Side-chain choices in a minibinder for intraflagellar transport protein 20

A phenylalanine flanked by acidic residues stands out near one end of a long helical site on the target, the intraflagellar transport protein 20 homolog from Bdelloidea. From that ring, a largely hydrophobic stripe runs toward a tyrosine and more charged side chains. The binder is a three-helix protein of 75 residues.

Target sequence, possibly one domain of the protein: MVEEALSNFGLFIDDENKIRLIDPERVTDSAELRDECKDFTDNVLEFKKIVDTLIEKTEEYSKQVEVARLKHYNIIS

Starting binder: NPPDSPASIAAAAARAIRNMKKIAKAIFKVLRPFKAGKGPKELAKLIRELIRLLKKYGFDDPEVIRRLEKVLKKL

The predicted pose of the binder on its target:
Amino acid sequence: MVEEALSNFGLFIDDENKIRLIDPERVTDSAELRDECKDFTDNVLEFKKIVDTLIEKTEEYSKQVEVARLKHYNIIS
Amino acid sequence: NPPDSPASIAAAAARAIRNMKKIAKAIFKVLRPFKAGKGPKELAKLIRELIRLLKKYGFDDPEVIRRLEKVLKKL
Repeated sequence: MVEEALSNFGLFIDDENKIRLIDPERVTDSAELRDECKDFTDNVLEFKKIVDTLIEKTEEYSKQVEVARLKHYNIIS
Repeated sequence: NPPDSPASIAAAAARAIRNMKKIAKAIFKVLRPFKAGKGPKELAKLIRELIRLLKKYGFDDPEVIRRLEKVLKKL
């Protein structure tokens, strides 16, 4: 029902339950909407890369902290 | 203004992009202490703020939150 109504306007709900344009190149009658869909997609992809980098770096650092604390404890004991 | 209109959808997308940029700035604050040599307590403070922002703007993927909270326990 909702998906059919959105499809009639060239929109759809993605796997993250967000409203997106259906294929920007198929919405040629509105260059603004096509540009906004591409811009949004580019920003989402870049955001995911930044989050991945954060997770990797912080996990790596936390392991170093844990190892250092264990070495310090073993020296004392 | 109906919530499913093209104008409303474009406005929501623009708002989401602005919020992603705010979160990215908080992420860079977390990553900067590695270069500056700041300790685990300062990093933990920044990560807690990042988690707050992720939840505030609805970018709180459960796996991301779980991994960040696990990092916090080790710091």

Nothing here was measured; all structures and outcomes are computed predictions. Each round mutates the template, meaning the best binder so far.

1. Binder Ala10, which grazes target Glu36, goes to Leu. Met20, which rests against target Asn43, Val44 and Phe47, goes to Val. What happens to predicted binding? Result: It likely falls sharply, and the template stays. The variant has no reliable bound position. Valine may be too short to replace methionine, but the two mutations are not separated.

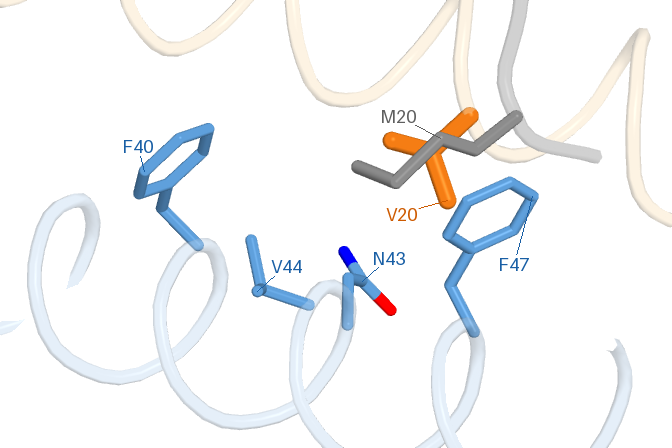
Met20 to Val, with the old side chain gray, the new one orange, and target Phe40, Asn43, Val44 and Phe47 blue. Throughout, dashed lines are the polar contacts of just the one model drawn; some don't hold up in repeat predictions, and the text doesn't count them.

2. Binder Leu31, lying against target Leu54 and Lys57, goes to Gln. Lys74 goes to Asp; the lysine touches target Ser62, forms a salt bridge with Glu66 and makes a backbone hydrogen bond to Arg69. Claim: variant and template are predicted to bind about equally. True or false? Result: False; modelled binding is far worse, and the variant is dropped. Its placement is uncertain. A polar group on the hydrophobic stripe or a reversed charge could be responsible.

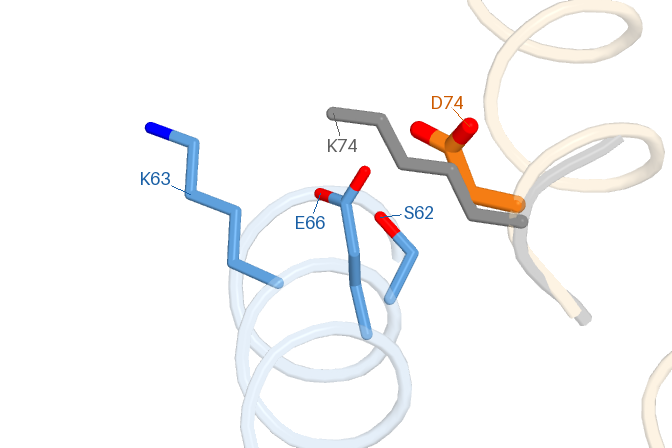
Lys74 to Asp, overlaid on the template's pose beside target Ser62, Lys63 and Glu66.

3. Binder Arg67, which touches target Ile55 and pairs with Glu59, goes to Val. Lys74, the partner of target Glu66, goes to Arg. Is predicted binding gained or reduced? Result: Greatly reduced, so neither mutation is kept. No dependable complex emerges. Valine cannot form the salt bridge to Glu59, a plausible cost, although the other mutation may contribute.

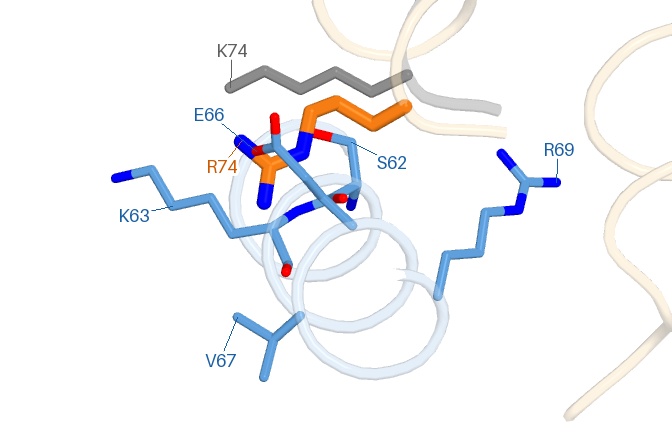
Lys74 to Arg, overlaid on the template's pose beside target Ser62, Glu66 and Arg69.

4. Binder Phe34, in faint contact with target Tyr61, goes to Tyr. Leu68, seated on target Leu54 and Ile55, goes to Val. True or false: these mutations would favor binding. Result: False; they are predicted to disfavor it strongly, and the template stands. The binder cannot be placed with confidence. The shorter valine may leave a hydrophobic gap, but its effect is not isolated.

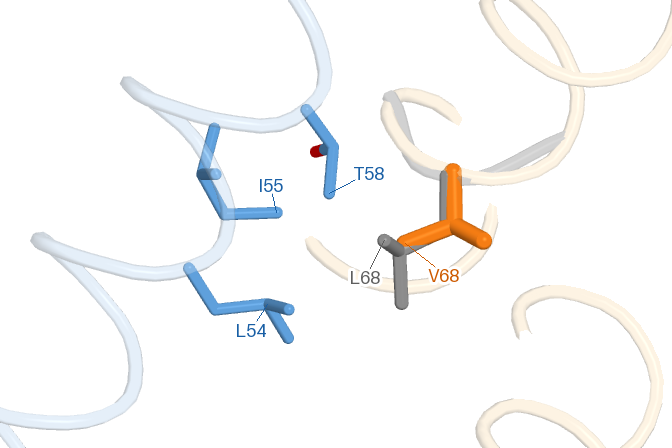
Leu68 to Val, overlaid on the template's pose beside target Leu54, Ile55 and Thr58.

5. Binder Met20, on target Asn43, Val44 and Phe47, goes to Leu. Does this make the modelled association less stable? Result: Yes, much less stable, and methionine stays. This mutation alone leaves the binding arrangement unresolved. Since both residues are hydrophobic and similar in size, the site seems to prefer methionine's flexible, unbranched shape.

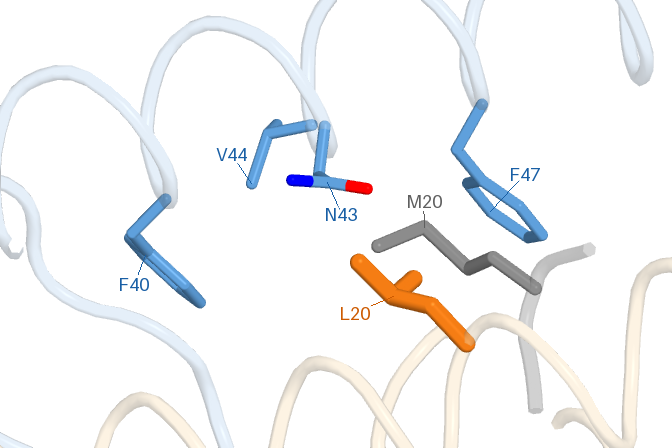
Met20 to Leu among target Phe40, Asn43, Val44 and Phe47.

6. Binder Ile9, with no lasting target contact, goes to Met. Ala16, which brushes target Phe40, goes to Gly. What is expected to happen to binding? Result: It likely drops steeply, and both mutations are discarded. No trustworthy pose is found, and the sparse original contacts do not explain why. Glycine may loosen the binder's first helix.

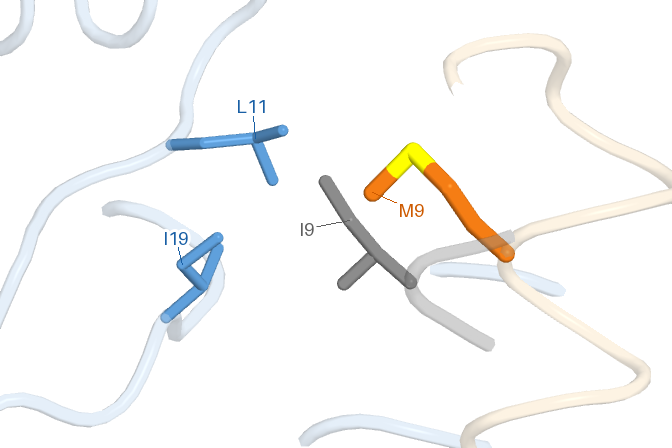
Ile9 to Met, overlaid on the template's pose beside target Leu11 and Ile19.

7. Binder Leu68, against target Leu54 and Ile55, goes to Tyr. Claim: predicted binding stays about equal to the template's. True or false? Result: False; it is far worse, and leucine remains. The variant has no clear seat on the target. A bulky ring with a polar hydroxyl probably fits poorly against these aliphatic side chains.

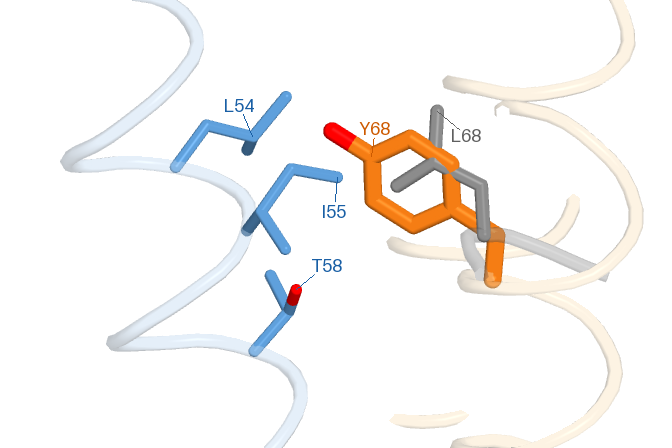
Leu68 to Tyr, overlaid on the template's pose beside target Leu54, Ile55 and Thr58.

8. Binder Ala13, in the first helix and touching target Phe40, goes to Met. Is binding gained or reduced in the prediction? Result: Gained, and this variant becomes the template. Met13 keeps the contact with Phe40 and also reaches target Glu36 and Cys37. The longer chain appears to fill space beside the ring that alanine leaves open.

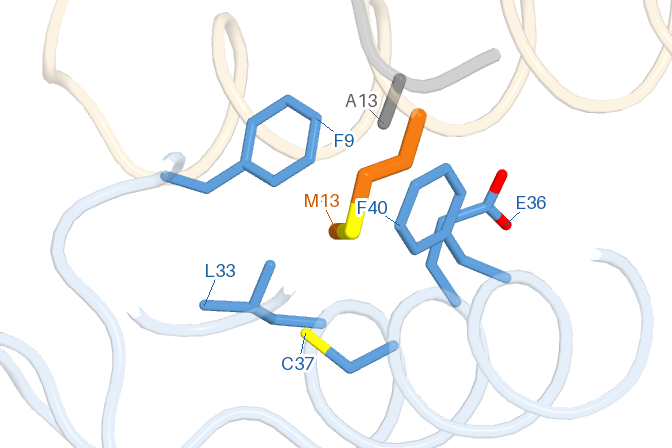
Ala13 to Met among target Phe9, Leu33, Glu36, Cys37 and Phe40.

9. Binder Ala14, without a regular target partner, goes to Arg. Phe34, now resting on target Tyr61, goes to Ile. True or false: the pair would favor binding. Result: True, by prediction, and both enter the template. Arg14 forms salt bridges with target Glu32 and Glu36, while Ile34 meets target Lys57, Thr58 and Tyr61. Binder Lys38 adds a backbone hydrogen bond to Tyr61, though Lys74 loses its packing against target Glu66. Charge pairing and a closer fit could each help.

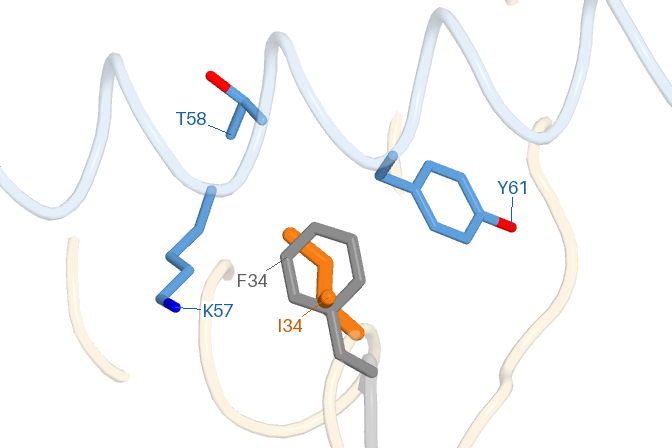
Phe34 to Ile beside target Lys57, Thr58 and Tyr61, with the earlier binder overlaid on the variant's pose.

10. Binder Ile34, on target Lys57, Thr58 and Tyr61, goes to Leu. Val71, on target Thr58 and Glu59, goes to Ala. Is the computed complex less stable? Result: Yes, by a wide margin, so the template is retained. The pose is too uncertain to read contacts from. Both positions border Thr58, and reshaping one while shrinking the other may undo the packing there.

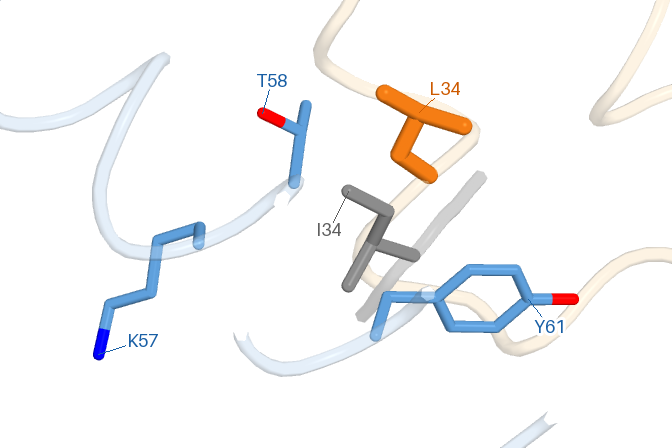
Ile34 to Leu, overlaid on the template's pose beside target Lys57, Thr58 and Tyr61.

11. Binder Asp4, in the opening loop with no persistent target contact, goes to Gly. What happens to modelled binding? Result: It likely stays put, and the template keeps Asp4. Glycine does not engage the target either, which suggests that this position contributes little.

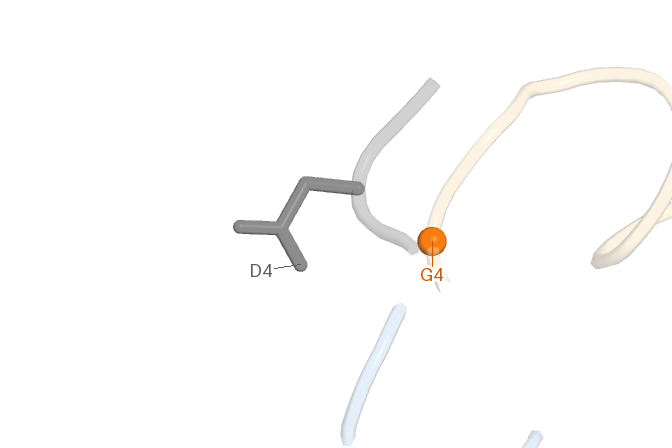
Asp4 to Gly, with no target residue near enough to draw.

12. Binder Lys74 goes to Asp, this time alone. The lysine touches target Ser62, pairs with Glu66 and makes a backbone hydrogen bond to Arg69. Claim: variant and template should bind about equally. True or false? Result: True; predicted binding is about equal, and the template is unchanged. Asp74 keeps only the backbone bond, so the salt bridge seems dispensable. This casts suspicion on Leu31 to Gln in round 2, although that round uses a different template.

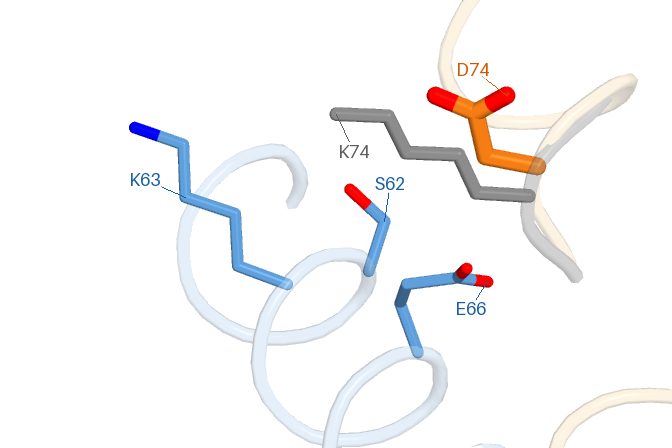
Lys74 to Asp beside target Ser62, Lys63 and Glu66.

13. Binder Met13, on target Glu36, Cys37 and Phe40, goes to Leu. Met20, on target Phe40, Asn43, Val44 and Phe47, goes to Phe. Is expected binding gained or reduced? Result: Heavily reduced, and both methionines stay. The replacements keep the same partners, and binder Ile27 picks up target Phe47. However, binder Ala10 and Arg14 lose their packing against target Glu36, as does Ala16 against Phe40. Less pliable side chains may hold this stretch of helix away from the target.

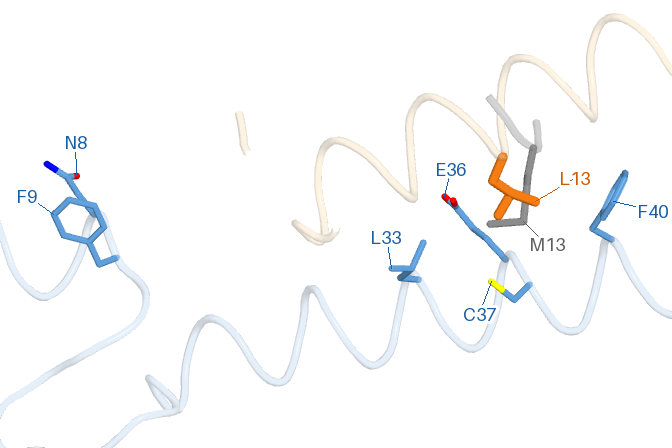
Met13 to Leu among target Phe9, Glu36, Cys37 and Phe40.

14. Binder Pro33, in the first helix with no sustained target contact, goes to Ala. Leu50, in the second helix against target Leu54, goes to Val. True or false: these mutations would favor binding. Result: True; computed binding improves, and both are carried forward. Ala33 stays off the interface and Val50 only skims Leu54, but binder Leu31 now meets target Thr53 and Gly39 makes a backbone hydrogen bond to target Tyr61. Removing proline may relax the helix, or valine may let the bundle settle differently.

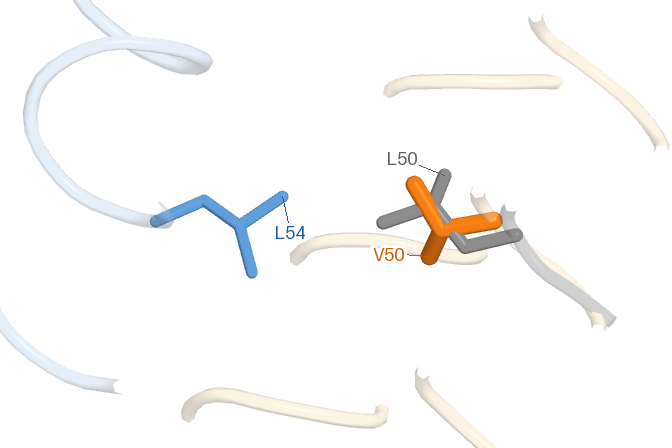
Leu50 to Val beside target Leu54, with the earlier binder overlaid on the variant's pose.

15. Binder Ile27, nestled among target Ile50, Val51 and Leu54, goes to Trp. Does this destabilize the predicted association? Result: Yes, severely, and isoleucine stays. Trp27 contacts target Val51, Leu54 and Ile55. Binder Leu31 shifts from target Thr53 to Leu54, and Val71 gains target Ser62, while Val30 loses target Leu54 and Ile34 loses target Lys57. The large ring probably crowds an already filled spot.

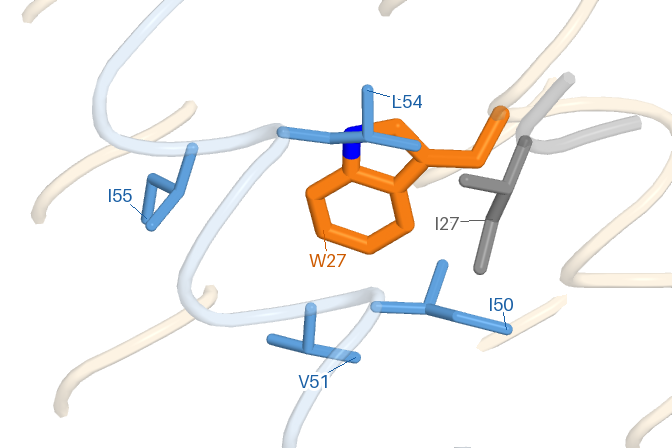
Ile27 to Trp among target Ile50, Val51, Leu54 and Ile55.

16. Binder Ile47, on target Thr58, goes to Phe. Val50, just within reach of target Leu54, returns to Leu. What happens to predicted binding? Result: It likely goes down, and neither mutation is adopted. Phe47 still meets Thr58, and binder Leu50 and Leu31 both settle on Leu54. Yet binder Ile27, Leu31 and Ile34 lose target Val51, Thr53 and Lys57, respectively. Extra bulk on the second helix may displace the first.

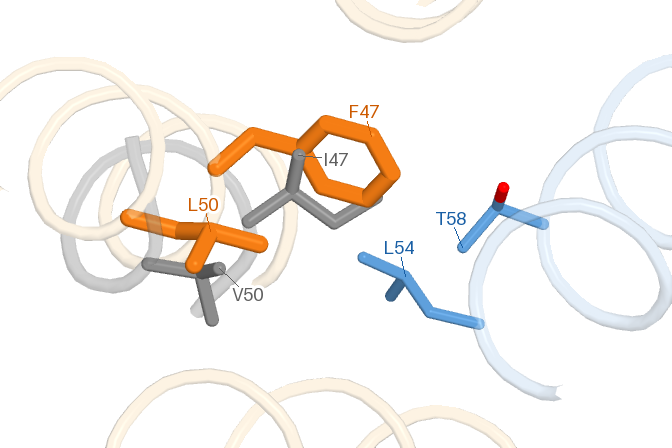
Ile47 to Phe and Val50 to Leu beside target Leu54 and Thr58.

17. Binder Met13, on target Phe9, Glu36, Cys37 and Phe40, goes to Val. Met20, on target Phe40, Asn43, Val44 and Phe47, goes to Arg. Claim: the variant's modelled binding matches the template's. True or false? Result: False; it is worse, and the template holds. Val13 misses Phe9 and Cys37, while Arg20 hydrogen-bonds to Asn43 but leaves Val44. Packing also disappears between binder Phe59 and target Phe47, and between binder Ala10 and Arg14 and target Glu36. The new polar bond apparently cannot offset the lost packing.

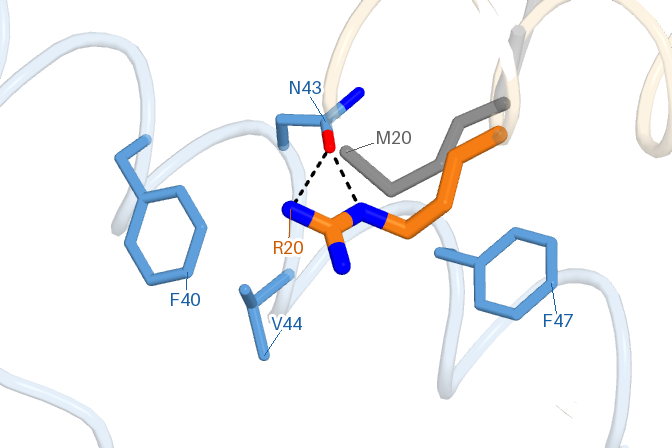
Met20 to Arg among target Phe40, Asn43, Val44 and Phe47.

18. Binder Phe28, on target Ile50, goes to Tyr. Leu43, on target Tyr61, goes to Ile. Is predicted binding gained or reduced? Result: Neither; it is essentially unchanged, and the template stays. Both replacements keep their partners, so these positions seem to tolerate close chemical relatives.

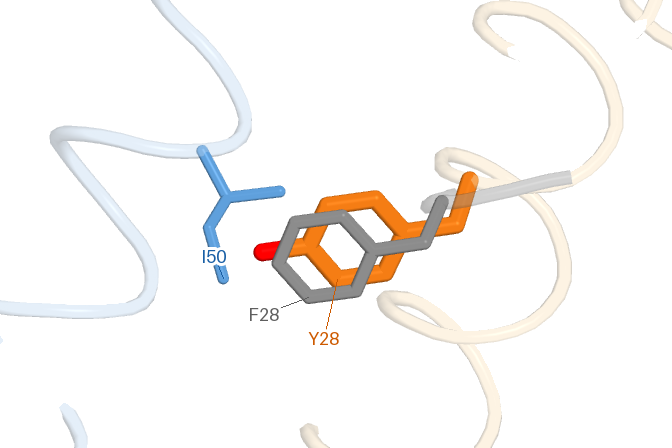
Phe28 to Tyr beside target Ile50.

19. Binder Asp4, now in glancing contact with target Arg26, goes to Trp. True or false: this would favor binding. Result: False; binding is expected to be about the same, and Asp4 is kept. Tryptophan finds no stable partner, presumably because the loop does not hold it against the target.

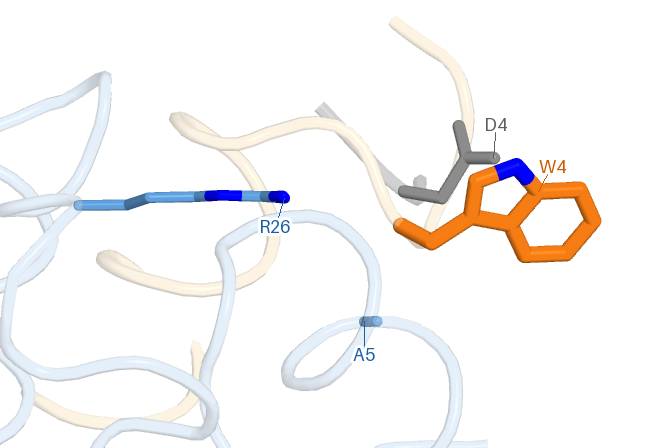
Asp4 to Trp near target Ala5 and Arg26.

The best design overall is the template from round 14, predicted to bind far better than the start. It carries Ala13 to Met, Ala14 to Arg, Pro33 to Ala, Phe34 to Ile and Leu50 to Val.

Final binder: NPPDSPASIAAAMRRAIRNMKKIAKAIFKVLRAIKAGKGPKELAKLIREVIRLLKKYGFDDPEVIRRLEKVLKKL

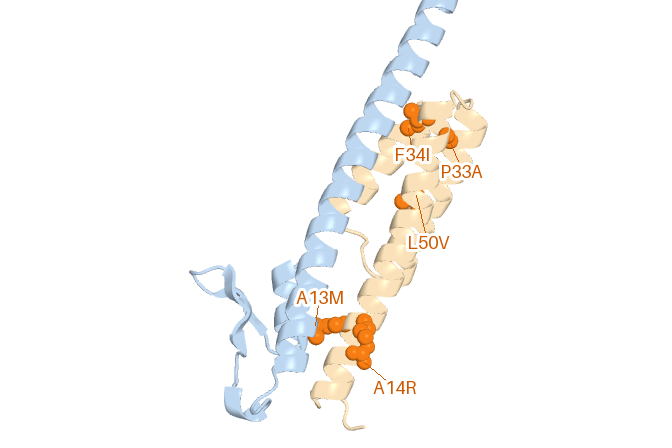
The whole final complex, with the target pale blue, the binder pale orange and side chains that differ from the start as orange spheres.

For this target, the predictions favor closely fitted hydrophobic side chains along the stripe from Phe40 to Tyr61. Around target Phe40 and Phe47, they prefer flexible methionines at binder positions 13 and 20, each supported by a single mutation. Around target Leu54, they prefer the medium-sized aliphatic residues Ile27 and Leu68 on the binder, probably with Leu31 nearby.

Binder Arg14, facing the target's acidic patch, is favored together with Ile34 beside target Tyr61. Helix-friendly Ala33 is likewise favored together with compact Val50. In neither pair can the credit be divided. Binder Arg67 and Val71 are prudent to keep, though each is changed only alongside another residue. Positions 4, 28, 43 and 74 show some freedom in the later templates.

The predictions argue against large aromatic rings at binder positions 27 and 68, and against even a conservative leucine at 20. With less certainty, they also discourage branched residues at 13, glycine within the first helix, a polar residue at 31 and added bulk at 47 and 50.